The target was a DUF4240 domain-containing protein from Enterobacterales.

Target sequence: MIKNNQLKDGLVFVNEENPSESVMVNFFTWVNLIKGVMVFYGKKTEEEAQTIISNAPLLSIPPKNYFEACLLGHEDEYYWAMVMSHGDRYFEKGFSYTAPDDYFEWESKYIKDHNLEKNTLIFND

Starting nanobody, numbered sequentially along the chain: QLQLVESGGGLVQAGGSMRLSCAASRNIRHARLGWHRQAPGKQRELVAKIFAIIPWYADSVKGRFTISRDNTKNTVYLQMNSLKVEDTAVYYCAAGKFRSPDIYWGQGTQVTVSS

The two are predicted to dock like this:
Amino acid sequence: MIKNNQLKDGLVFVNEENPSESVMVNFFTWVNLIKGVMVFYGKKTEEEAQTIISNAPLLSIPPKNYFEACLLGHEDEYYWAMVMSHGDRYFEKGFSYTAPDDYFEWESKYIKDHNLEKNTLIFND
Amino acid sequence: QLQLVESGGGLVQAGGSMRLSCAASRNIRHARLGWHRQAPGKQRELVAKIFAIIPWYADSVKGRFTISRDNTKNTVYLQMNSLKVEDTAVYYCAAGKFRSPDIYWGQGTQVTVSS
Repeated sequence: MIKNNQLKDGLVFVNEENPSESVMVNFFTWVNLIKGVMVFYGKKTEEEAQTIISNAPLLSIPPKNYFEACLLGHEDEYYWAMVMSHGDRYFEKGFSYTAPDDYFEWESKYIKDHNLEKNTLIFND
Repeated sequence: QLQLVESGGGLVQAGGSMRLSCAASRNIRHARLGWHRQAPGKQRELVAKIFAIIPWYADSVKGRFTISRDNTKNTVYLQMNSLKVEDTAVYYCAAGKFRSPDIYWGQGTQVTVSS
């Protein structure tokens, strides 16, 4: 079981080159959504998903600045989960290349069921 | 629905430069934006993309092409320098809105690089 209590939501990073721009990263929520995708869409067991997360620095170490925070959002959570679970060519293994049509319905229920934040990244500019 | 319209394509000599523009009908501030191209007889390929301040470029264009955006004009650009005959293709603008499953495509603009 992941020790999600050590990860935090509400991490704020300011773009130093344009300080009117900032992003809040709900990192605990982001990691837990990715875990949920690994299990539900990636067909991993909870234990398998937890092992993948524990061994992945991207999913274990919070971003340190605005650039790193933006890197988390340049691909969606479905992409991160599928690549981490099945590799770059996961779509050749019978998985959808993009998030399936029911993804946002699933995501909304998952967020509610796990008391997660509604949004993973929130830009203020 | 988000609509994308490319412009700026045409004929250019090898070694020349050209800038493509893609005007969006709605706010693109937080969209994942990209340029793809399709040469005759080939599959469409991602050339460049941008999210927030994070650009990405295919190896074949890195150092020659620059993606940028102007959020006040809802427009994304592809500046193409040191053009090669191999860059000849139809170029398509694409947008995936943040937290949306939808991917929107423009109709494409032809770029022809002559030797």

Every structure and binding effect described here was computed, not measured.

## Round 1: Arg99Ala

We begin in the nanobody's CDR3, where Arg99, salt-bridged to the target's Glu107, became alanine. Predicted binding was weaker, and the starting design remained the parent. The variant could not be placed reliably, but losing the charge pair was a likely cause.

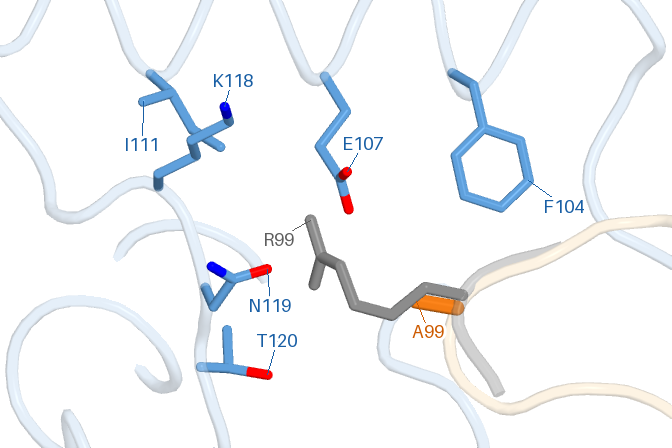
Arg99Ala near target Phe104 and Glu107, with the old side chain gray, the new one orange and target residues blue. Only one of the repeated predictions is pictured each time, with dashes for its possible hydrogen bonds; the discussion ignores those that don't recur across predictions.

## Round 2: Phe51Asn and Arg99Glu

Here the same arginine became glutamate, while asparagine replaced CDR2's Phe51, which lay against target Gly73, His74 and Phe123. The pair made predicted binding far weaker and was dropped. No trustworthy pose emerged. Charge repulsion, lost aromatic packing or both could have been responsible.

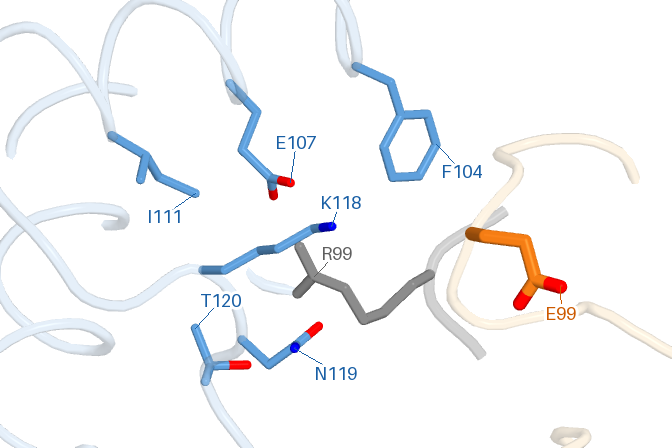
Arg99Glu, laid onto the parent's pose, near target Phe104 and Glu107.

## Round 3: Phe51Val

Next, valine alone replaced the ring that met target Gly73, His74 and Phe123. Predicted binding was far weaker, so Phe51 stayed. Although the resulting pose was uncertain, hydrophobicity alone seemed insufficient: valine probably could not span the surface that the ring had covered.

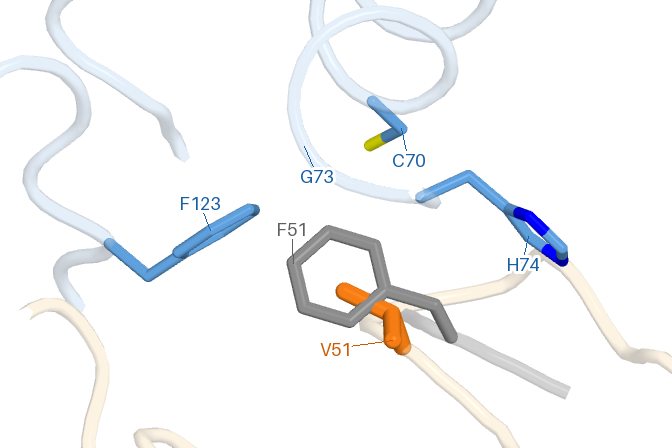
Phe51Val beside target Cys70, Gly73, His74 and Phe123.

## Round 4: Ile54Val

Further along CDR2, Ile54 nestled against target Phe67, Cys70, Leu71 and His74. Trimming it to valine gave stronger predicted binding and a new parent.

Valine kept those neighbors and added a hydrogen bond from its backbone to His74. The binder's Phe51 reached target Cys70, while at target Asp125 a hydrogen bond from His30 replaced a salt bridge from Arg29. The smaller side chain may have let the loop settle closer.

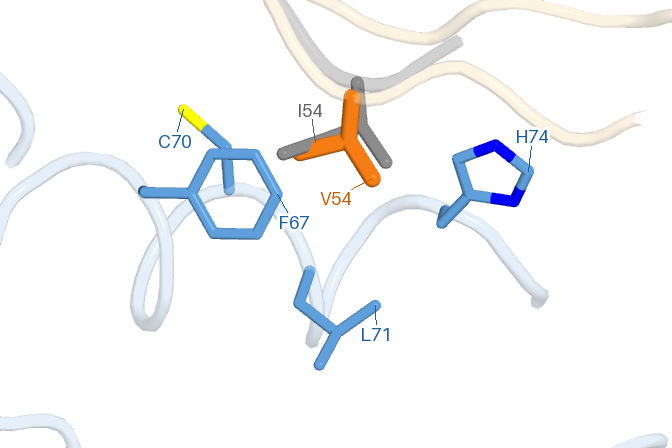
Ile54Val among target Phe67, Cys70, Leu71 and His74.

## Round 5: Arg99Lys

Back in CDR3, Arg99 now paired with both Glu77 and Glu107 of the target. With lysine in its place, predicted binding was stronger, and the mutation was carried forward. Both salt bridges survived, consistent with this acidic patch favoring a positive charge, though the contacts did not explain lysine's advantage.

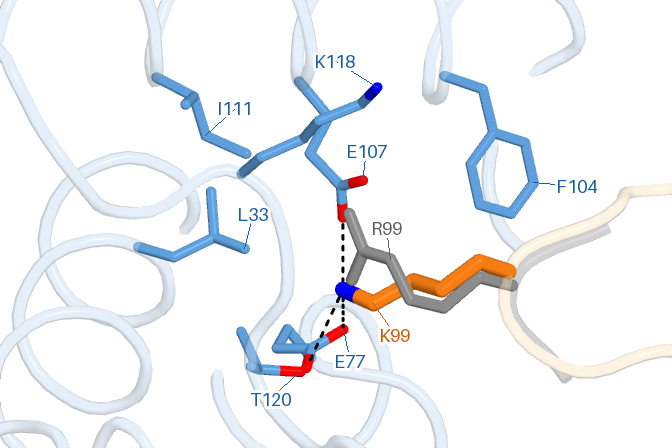
Arg99Lys near target Glu77, Phe104 and Glu107.

## Round 6: Ala52Arg and Phe98Leu

Arginine replaced CDR2's Ala52, which touched target Cys70 and Phe123, and leucine replaced CDR3's Phe98, which touched target Gly73 and Leu121. Together they strengthened predicted binding, making this the parent.

Arg52 preserved the packing and reached a salt bridge with target Asp125, whereas Leu98 had no lasting contact. The binder's Arg32 gained a bridge to target Asp76, and its His30 lost hold of Phe123 and Asp125. Arg52's new charge pair plausibly helped, but this round could not separate the mutations.

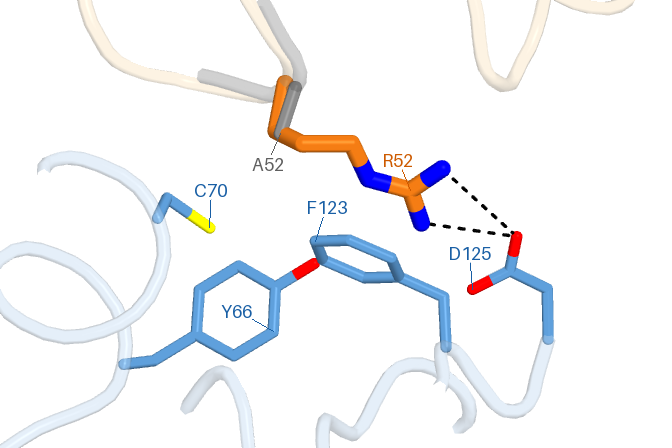
Ala52Arg beside target Tyr66, Cys70, Phe123 and Asp125.

## Round 7: Lys97Glu

This mutation reversed the charge of Lys97, a CDR3 residue with no regular partner on the target. Predicted binding was essentially unchanged, and the parent stood. Glutamate also stayed clear, which probably explained the tolerance, although the binder's Arg32 lost its bridge to target Asp76.

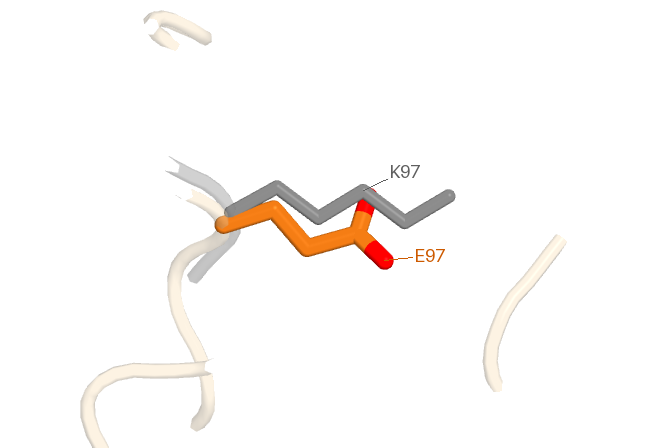
Lys97Glu, with no target residue close enough to draw.

## Round 8: Ile103Thr

Ile103, also in CDR3 and without a stable target contact, became threonine. That left predicted binding about the same, and the mutation was set aside. Threonine found no partner either, so its added polarity apparently mattered little.

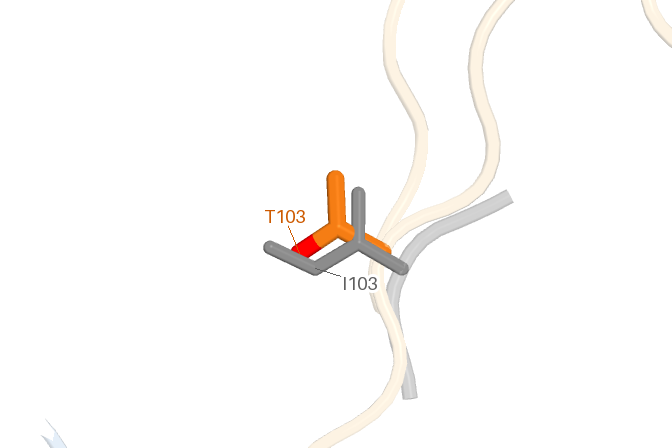
Ile103Thr, with no target residue within drawing range.

## Round 9: Arg29His and Lys99Met

Histidine replaced CDR1's Arg29, by now bridged to target Asp125 again. Methionine replaced Lys99, which paired with target Glu77 and Glu107 and leaned on Phe104. The result was far weaker predicted binding, and neither was kept.

His29 only grazed Asp125, Met99 merely brushed target Phe104, Glu107 and Lys118, and the binder's Arg32 lost its bridge to Asp76. Removing positive charges likely did the damage, in unknown shares.

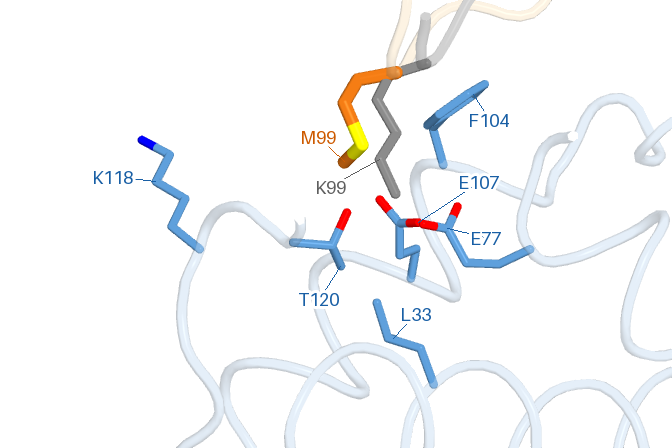
Lys99Met near target Glu77, Phe104, Glu107 and Lys118.

## Round 10: Gly96Arg

Arginine went in at CDR3's Gly96, which had no consistent contact with the target. Predicted binding held about level, so the parent kept glycine. Notice that Arg96 did form a salt bridge with target Asp76. Perhaps the cost of ordering and desolvating a long side chain offset it.

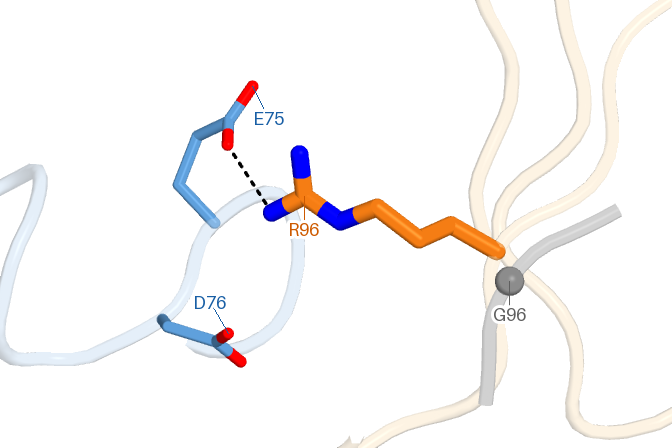
Gly96Arg beside target Glu75 and Asp76.

## Round 11: Arg32Tyr, Phe51Tyr, Ile53Val and Val54Ile

Tyrosine replaced CDR1's Arg32, which hydrogen-bonded to the target backbone at Gly73, His74 and Glu75 and bridged to Asp76. Meanwhile Phe51Tyr, Ile53Val and Val54Ile altered the CDR2 residues covering target Tyr66, Phe67, Cys70, Leu71, Gly73, His74 and Phe123.

Predicted binding came out far weaker, and the parent was retained. With no dependable pose, we can only suspect disrupted hydrogen bonds or crowded packing, without blaming any single mutation.

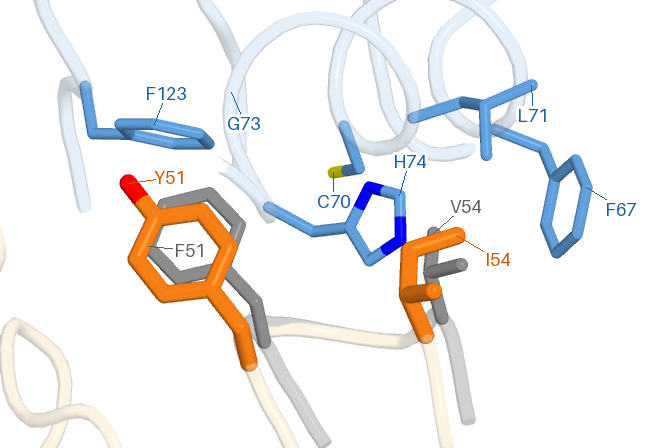
Val54Ile and Phe51Tyr against target Phe67, Cys70, His74 and Phe123.

## Round 12: Val54Gln and Lys99Gln

Glutamine replaced both Val54, seated on the target patch around Phe67 and Leu71, and Lys99, the partner of target Glu77 and Glu107. Much weaker predicted binding ruled the pair out. The variant's placement was unresolved, but a polar amide plausibly suited neither site, being awkward to bury and unable to form salt bridges.

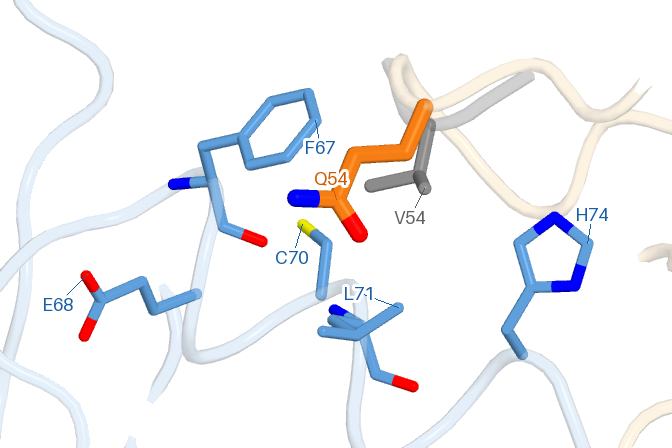
Val54Gln, laid onto the parent's pose, near target Phe67, Cys70, Leu71 and His74.

## Round 13: Trp56Phe

CDR2's Trp56, which just skimmed target His74, became phenylalanine. There was little difference in predicted binding, and tryptophan stayed. The smaller ring made the same glancing contact, suggesting that little depended on ring size here.

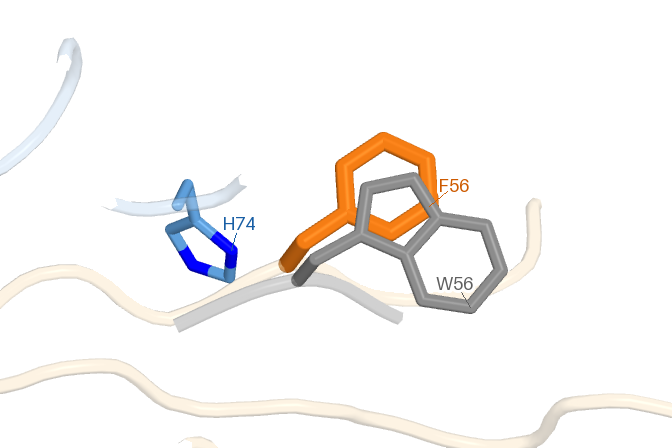
Trp56Phe beside target His74.

## Round 14: His30Thr, Leu33Val, Gly96Arg and Ile103Thr

Now His30Thr and Leu33Val in CDR1 joined Gly96Arg and Ile103Thr in CDR3. His30 lightly touched target Phe123 and Asp125, and the others had no persistent contact. Predicted binding grew stronger, and all four entered the parent.

Thr30 rested against Phe123, and Arg96 bridged to target Asp76 as the binder's Arg32 lost that bridge. Its Trp56 settled onto target His74, while Val33 and Thr103 stayed off the interface. Since each CDR3 mutation had been neutral alone, the gain probably involved the CDR1 mutations or the combination.

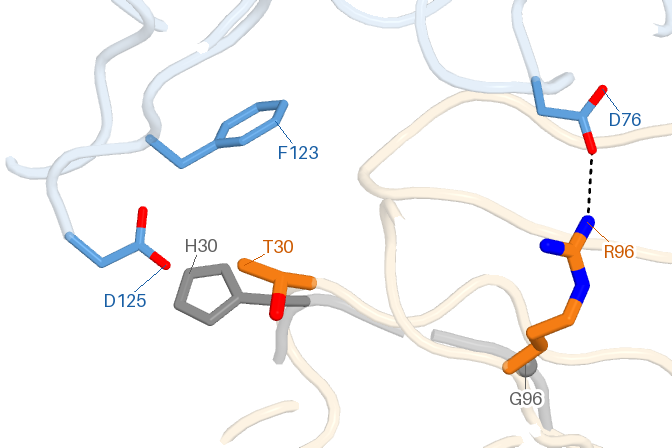
His30Thr and Gly96Arg with target Asp76, Phe123 and Asp125.

## Round 15: Lys99Ile

Lys99, still bridging target Glu77 and Glu107 and lying against Phe104, became isoleucine. On its own this made predicted binding far weaker, so lysine remained.

The pose shifted: Ile99 landed on target Phe67, Cys70, Leu71 and His74, where Val54 had sat, and the binder's Arg32 lost its packing against His74. A hydrophobic side chain apparently could not hold CDR3 at the acidic site.

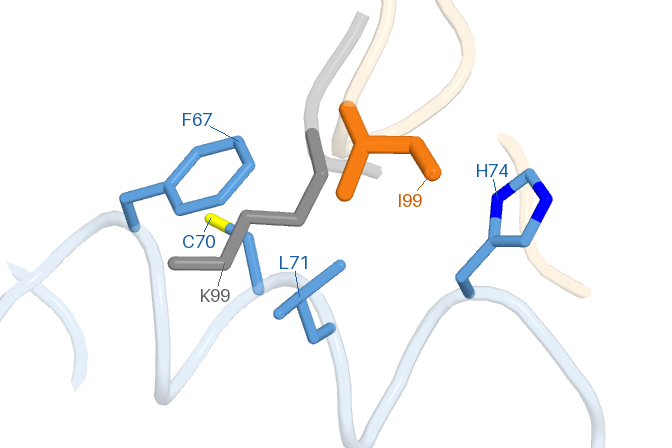
Lys99Ile, with the parent laid onto the new pose, near target Phe67, Cys70, Leu71 and His74.

## Round 16: Ile53Val

In CDR2, Ile53 rested on target Tyr66 and Phe67 and was shortened to valine. Predicted binding hardly moved, and the parent was unchanged. Valine kept both aromatic neighbors and also met target Cys70, so either branched side chain seemed adequate.

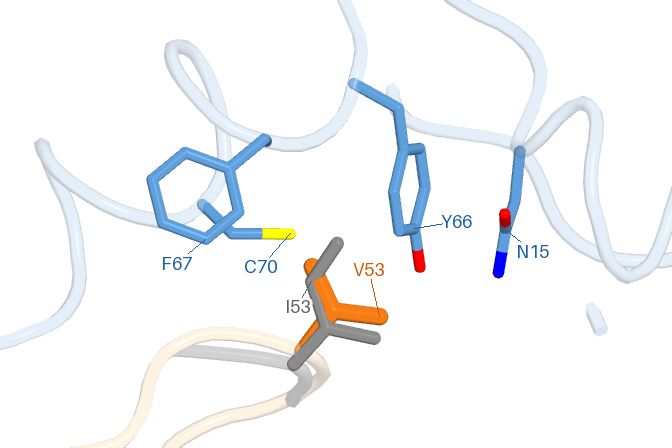
Ile53Val near target Asn15, Tyr66, Phe67 and Cys70.

## Round 17: Arg52His

Histidine replaced CDR2's Arg52, which hydrogen-bonded to target Tyr66, bridged to Asp125 and lay across Cys70 and Phe123. Binding was predicted to be far weaker, and arginine stayed. His52 retained the packing but lost both polar links, suggesting that arginine's reach and charge mattered.

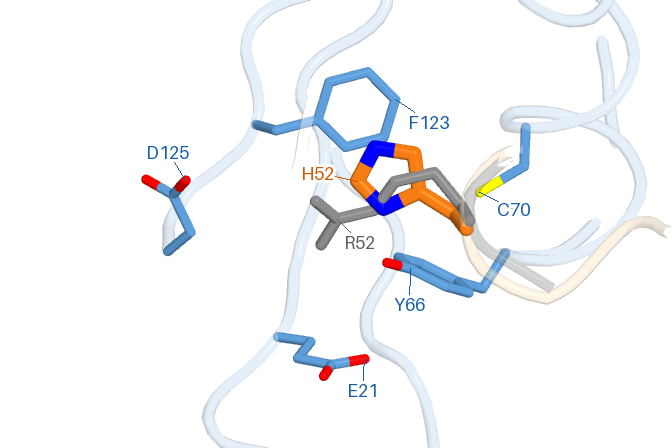
Arg52His near target Tyr66, Cys70, Phe123 and Asp125.

## What the predictions favored

The best design came from round 14, with far stronger predicted binding than the start and a confidently modelled interface. It carried His30Thr, Leu33Val, Ala52Arg, Ile54Val, Gly96Arg, Phe98Leu, Arg99Lys and Ile103Thr.

Final sequence: QLQLVESGGGLVQAGGSMRLSCAASRNIRTARVGWHRQAPGKQRELVAKIFRIVPWYADSVKGRFTISRDNTKNTVYLQMNSLKVEDTAVYYCAARKLKSPDTYWGQGTQVTVSS

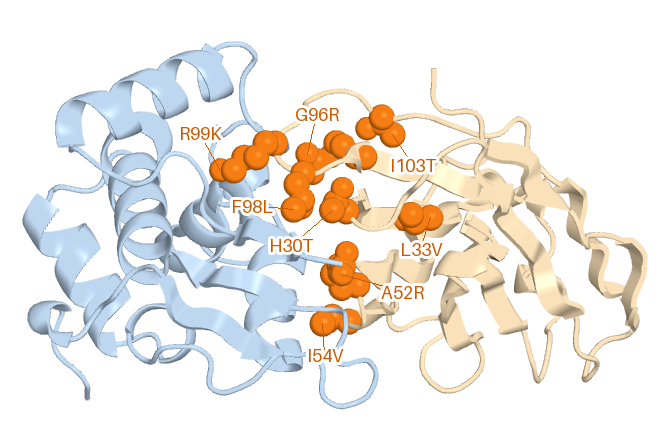
The final complex, with the target pale blue, the binder pale orange and side chains that differ from the start as orange spheres.

So what did this target want? Against its helical surface from Tyr66 to His74, the predictions favored a closely fitted, hydrophobic CDR2: phenylalanine at 51, isoleucine or valine at 53, and valine at 54.

Around that patch, they favored positive side chains on the binder: lysine at 99 for target Glu77 and Glu107, and arginine at 52 for target Asp125 and Tyr66. The binder's Arg32 held the target backbone and its Lys49 paired with Glu75, though neither was tested alone. Binder positions 56, 96, 97 and 103 tolerated the single mutations tried.

The predictions argued against removing the charge at 99, trading the ring at 51 for a small side chain, or swapping arginine for histidine at 52.